Engineer: The target is an AsnC family transcriptional regulator from Litoreibacter: MNCVFVQIRCKPGQGYKVAEEIVLREFHSELYSTSGAFDLLLKVYVPESDDIGKFINDNLLSIEGIERTLTTLTFKAF

The starting minibinder has 79 residues: SSLEEIREAFVREFKFYIETFYPGEPPTREVLEEALESFVEMLRVLVEAGELPGVDPEVLEEVVQALREEVERILEENS

Where does it sit?

Analyst: Every structure and binding outcome here is predicted, and none is measured. Two binder helices lie across the target's strands and neighbouring loops. The site offers hydrophobic side chains, including F5, L41, L70, L73, F75 and F78, alongside polar Q7 and Y32 and positively charged K43 and R68.

Engineer: What happens with F21N, S38N, F39Y and P57A?

Analyst: They are predicted to improve binding greatly, making this the current lead. On helix 1, F21 rested against target F38 and L70. N21 keeps L70 and hydrogen-bonds to the backbone of target T71, a natural partner for an amide. On helix 2, N38 keeps the backbone bond to target Q7, loses serine's side-chain bond and reaches target L70. Y39 gives up target F75, and A57 is outside the interface. The new T71 bond may help, but no edit is isolated.

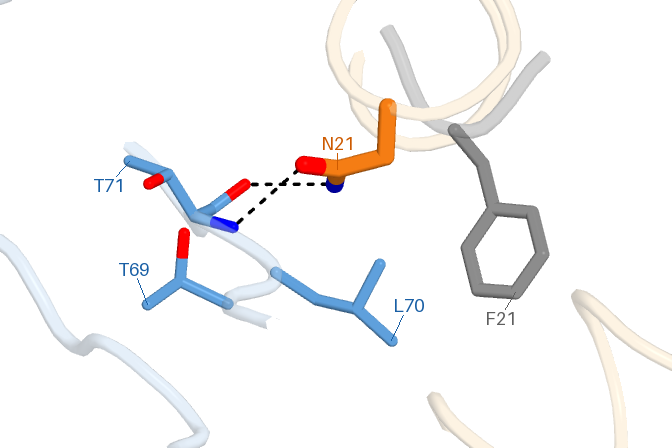
F21N near target T69, L70 and T71, with the old binder laid onto the new pose, the old side chain gray, the new one orange and target residues blue. Throughout, dashed lines are the polar contacts of just the one model drawn; the discussion ignores those that don't recur across predictions.

Engineer: And adding R7K, E8R, Y17Q and E41D to that lead?

Analyst: That is predicted to impair binding severely. Y17 on helix 1 hydrogen-bonds to target Q7 and lies against target L70 and T72, whereas glutamine only grazes them. The other positions have little or no contact, so losing the ring is the likeliest cause.

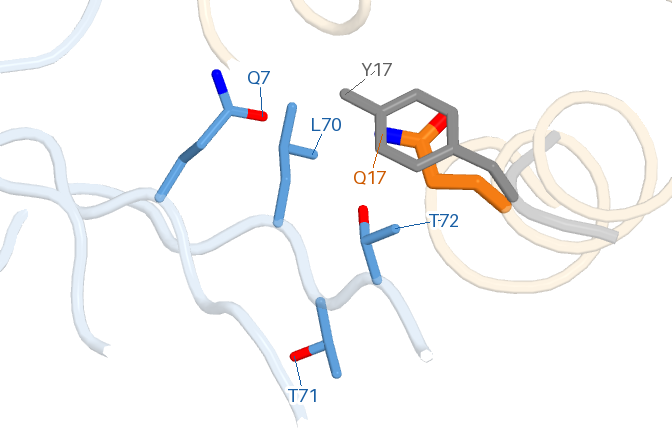
Y17Q beside target Q7, L70, T71 and T72.

Engineer: How about M42Q, L43G, V45M and E51R?

Analyst: These are predicted to destabilize the complex badly, leaving no reliable pose. In the current lead, M42 and V45 on helix 2 cover target L41, and E51 in the following loop forms a salt bridge with target K43. Arginine could repel that lysine, glutamine is more polar than methionine, and glycine may weaken the helix.

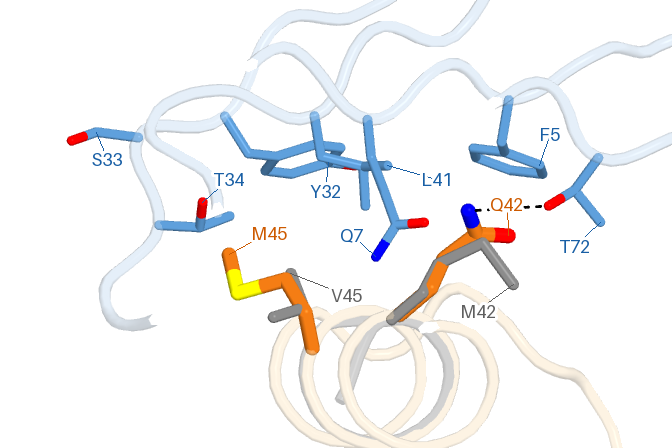
M42Q and V45M with target F5, Q7, Y32, T34, L41 and T72.

Engineer: What do V45N, L46I and A49W do?

Analyst: This design is predicted to impair binding sharply. N45 only brushes target T34 and L41, where valine sat snugly. I46 keeps target F5 but exchanges L41 for F75, while W49 spreads from target Y32 onto T34 and L41. The big ring apparently cannot make up for the original fit of helix 2.

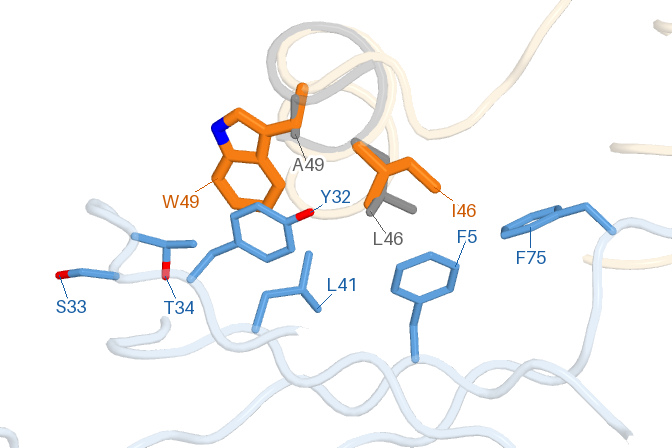
A49W and L46I with target F5, Y32, T34, L41 and F75.

Engineer: What about E13N, T20L and E41D?

Analyst: Together they are predicted to stabilize the complex, and all three carry forward. N13 keeps the contact with target F75 and adds a hydrogen bond to the target's L73 backbone. L20 settles against target T71 and L73, where threonine hardly reached T71. Binder Y22 also gains target L70, though binder E34 loses its salt bridge to target R68. D41 makes no lasting contact, so a closer fit of helix 1 along the strand seems the better explanation.

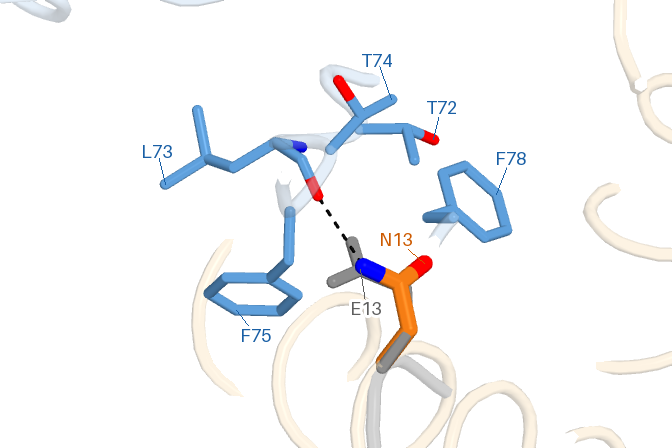
E13N near target T72, L73, T74, F75 and F78.

Engineer: How does that lead respond to L20K, N21L and E34D?

Analyst: The edits are predicted to destabilize it strongly. K20 leaves target T71 and L73 for L70, and the L21 side chain cannot hydrogen-bond to the target's T71 backbone. The binder shifts, and its N38 loses target Q7 and F38. Position 34 has no stable contact either way, which points toward the helix 1 pair.

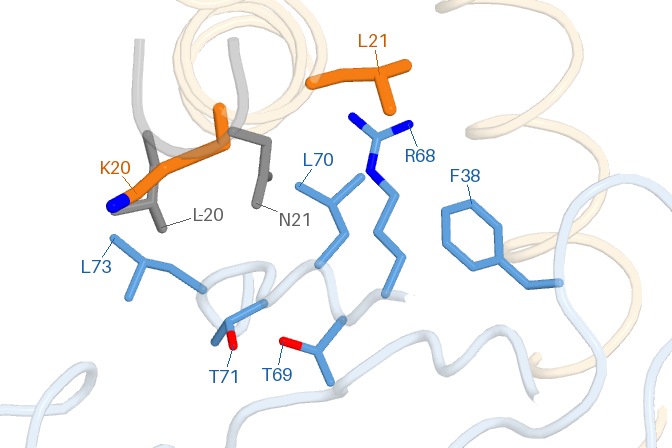
N21L and L20K with target F38, R68, L70, T71 and L73.

Engineer: And N13H, N38R, A49G and E51H?

Analyst: They are predicted to impair binding heavily, and the binder's placement becomes uncertain. They replace both N13's amide, bonded to target L73, and E51's carboxylate, paired with target K43. Arginine may also fit poorly where N38 meets target F38 and L70, but the effects cannot be separated.

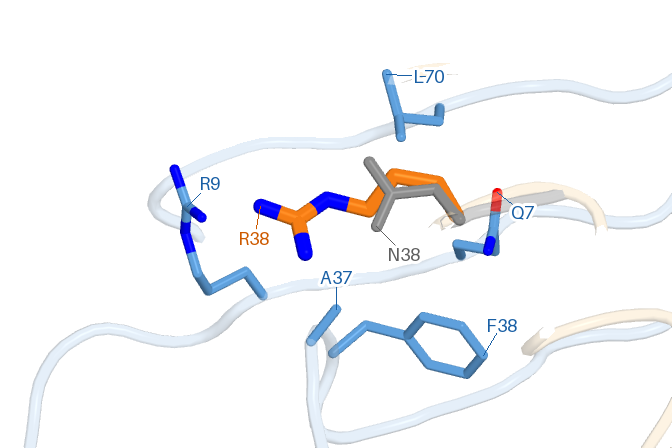
N38R near target Q7, R9, A37, F38 and L70.

Engineer: What comes of F10H, N21H and A49S?

Analyst: The complex is predicted to be greatly destabilized, with no dependable pose. In the current lead, F10 contacts target F78 and A49 contacts target Y32, so more polar replacements may suit those rings less. Histidine might also miss N21's bond to target T71.

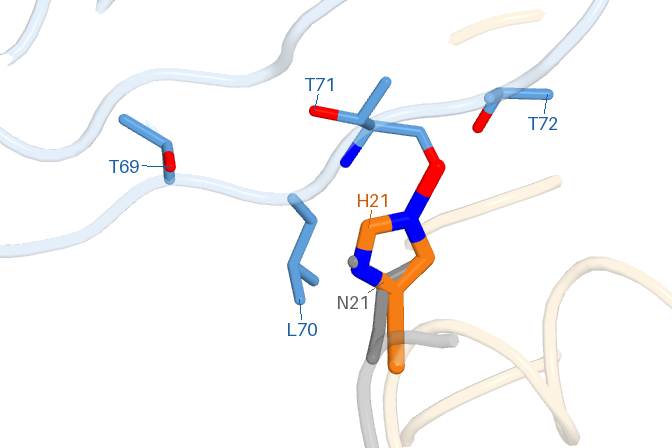
N21H beside target T69, L70, T71 and T72.

Engineer: How do K15R, F16E and E19G fare?

Analyst: Predicted binding is essentially unchanged, and the current lead stays. Positions 15 and 19 on helix 1 make no lasting contact, and E16 leans on target L73 as phenylalanine did. That contact seems not to need a ring.

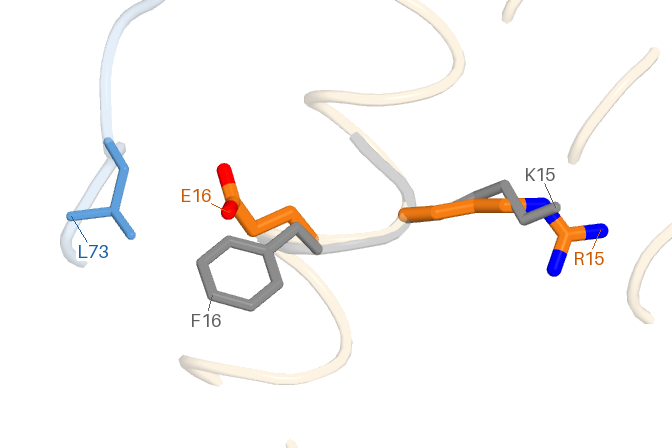
F16E and K15R with target L73.

Engineer: What about Y39D, L46Y and E51K?

Analyst: These are predicted to impair binding drastically, and no trustworthy pose emerges. Tyrosine may be too large where L46 meets target F5 and L41, and K51 would bring a positive charge toward target K43. Y39 only skims the target, though aspartate there could weaken helix 2.

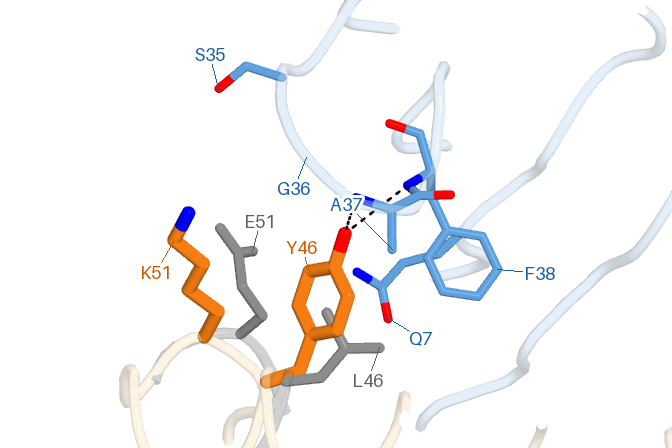
L46Y and E51K with target Q7, S35, G36, A37 and F38, the old binder laid onto the new pose.

Engineer: And F16L, N21M and E51G?

Analyst: That combination is predicted to destabilize the complex severely, leaving the new contacts unclear. Methionine lacks the amide that bonds to target T71, and glycine removes the side chain linking target Y32 and K43. Those losses probably outweigh F16L, since position 16 has already accepted glutamate.

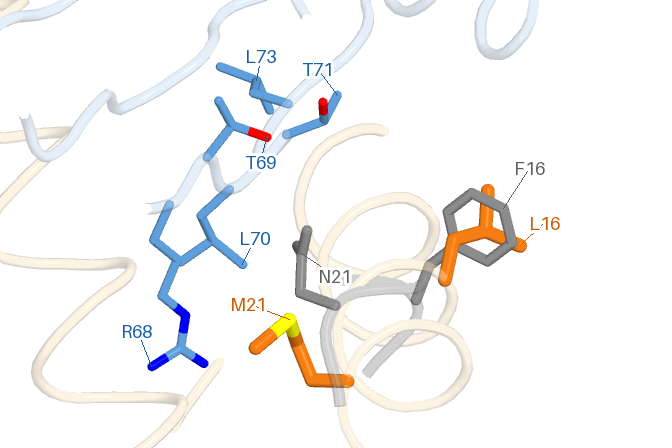
N21M and F16L with target R68, T69, L70, T71 and L73.

Engineer: What happens with V11A, F16Q and L32M?

Analyst: Binding is predicted to improve, and this becomes the current lead. Q16 retains the contact with target L73, while positions 11 and 32 remain off the interface. Elsewhere, binder F10, L46 and E51 gain target A77, F78 and F5, respectively. The edited residues' own contacts do not explain the gain.

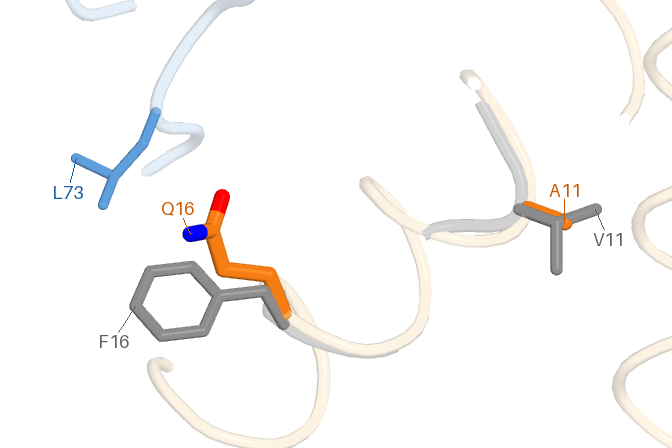
F16Q and V11A with target L73.

Engineer: How about A9R, Y17R and N38Q?

Analyst: They are predicted to impair binding greatly. R9 loses alanine's contact with target F75, and binder N13 loses it too. R17 hydrogen-bonds to target Q7 and T72 but no longer packs against T72, while Q38 preserves asparagine's contacts. This suggests that hydrogen bonds alone cannot replace Y17's ring, although A9R may share the blame.

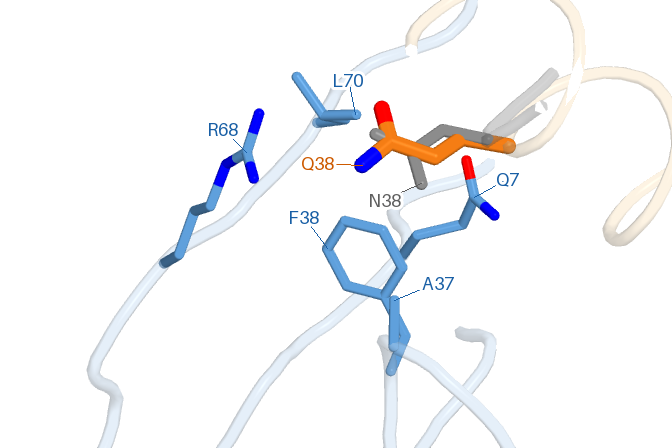
N38Q near target Q7, A37, F38, R68 and L70.

Engineer: What do A9G, Y22G and L46S do?

Analyst: The design is predicted to destabilize the complex sharply, with no settled placement. Each edit trims a side chain that touches a hydrophobic target residue: A9 on target F75, Y22 on target L70, and L46 on target F5, L41 and F78. Lost packing is a plausible cause, perhaps compounded by glycine's flexibility.

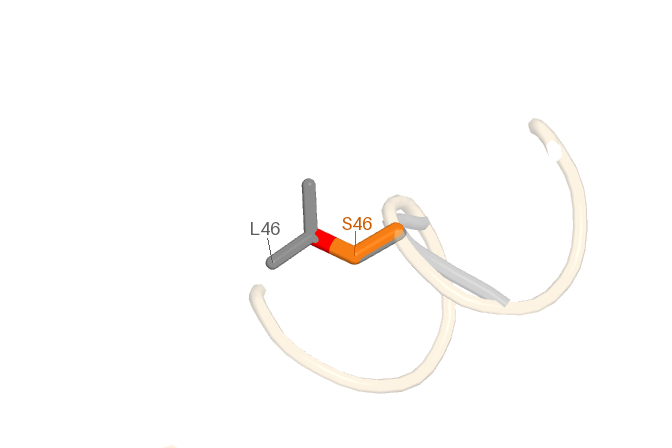
L46S, with the old binder laid onto the new pose and no target residue close enough to draw.

Engineer: And L20F, A49L and L52R?

Analyst: These are predicted to impair binding, though less severely. F20 keeps target T71 and L73 and adds G53, and L49 still meets target Y32. In the loop, however, R52 loses leucine's contact with target F78. Binder L46 also loses F78, and binder M42 loses target L41, so the cost may lie in that hydrophobic cluster.

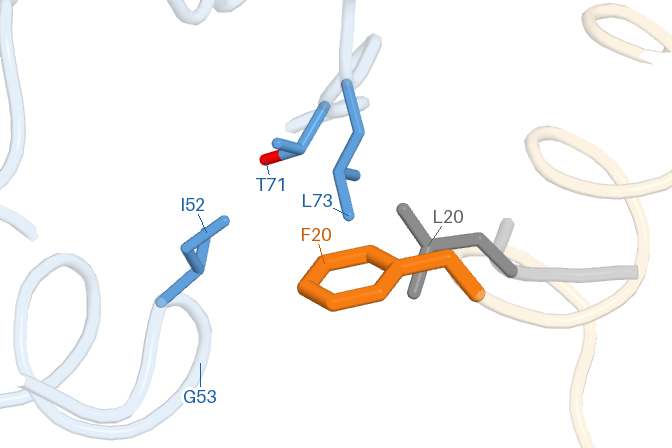
L20F beside target I52, G53, T71 and L73.

Engineer: What about Y39H, L43E and A49I?

Analyst: They are predicted to destabilize the complex strongly. I49 loses alanine's contact with target Y32 and only grazes F5, while H39 and E43 scarcely reach target T72. Binder Q16 and L20 both come off target L73. A branched residue at 49 or a charge at 43 may disturb how the helices sit.

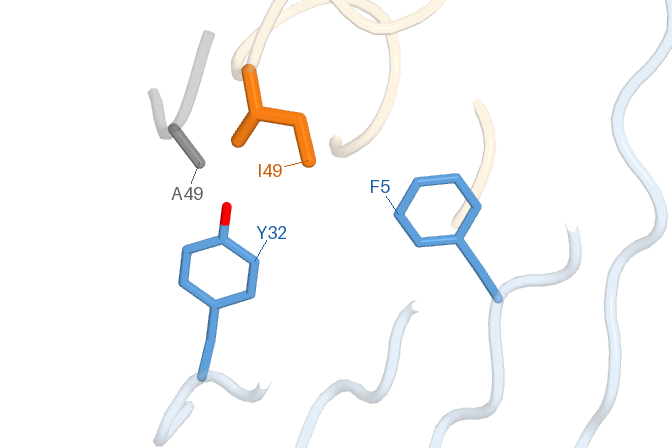
A49I with target F5 and Y32.

Engineer: Which design is best overall?

Analyst: The current lead, which is predicted to bind far better than the start. It carries F21N, S38N, F39Y and P57A, then E13N, T20L and E41D, then V11A, F16Q and L32M.

Its sequence is: SSLEEIREAFARNFKQYIELNYPGEPPTREVMEEALENYVDMLRVLVEAGELPGVDAEVLEEVVQALREEVERILEENS

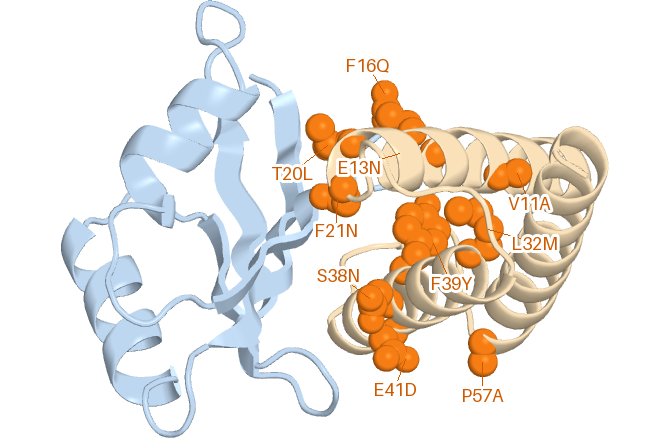
The whole final complex, with the target pale blue, the binder pale orange and side chains that differ from the start as orange spheres.

Engineer: So what does this target want from a binder?

Analyst: Edits come in groups, so single-position preferences are inferences. On helix 1, the predictions favor short amides, N13 and N21, bonding to the target backbone at L73 and T71. Around them, Y17, L20 and Y22 cover the target strand from L70 to L73, with Y17 and the N38 backbone bonding to target Q7. A9 and F10 meet target F75.

On helix 2 and its loop, they favor hydrophobic M42, V45, L46 and L52 over target F5, L41 and F78, a small alanine at 49 against target Y32, and acidic E51 beside target K43. Position 16 accepts polar side chains. The predictions argue against removing the ring at 17, replacing the amide at 21, adding bulk at 49, losing the negative charge at 51, or putting glycine or polar residues into that hydrophobic cluster.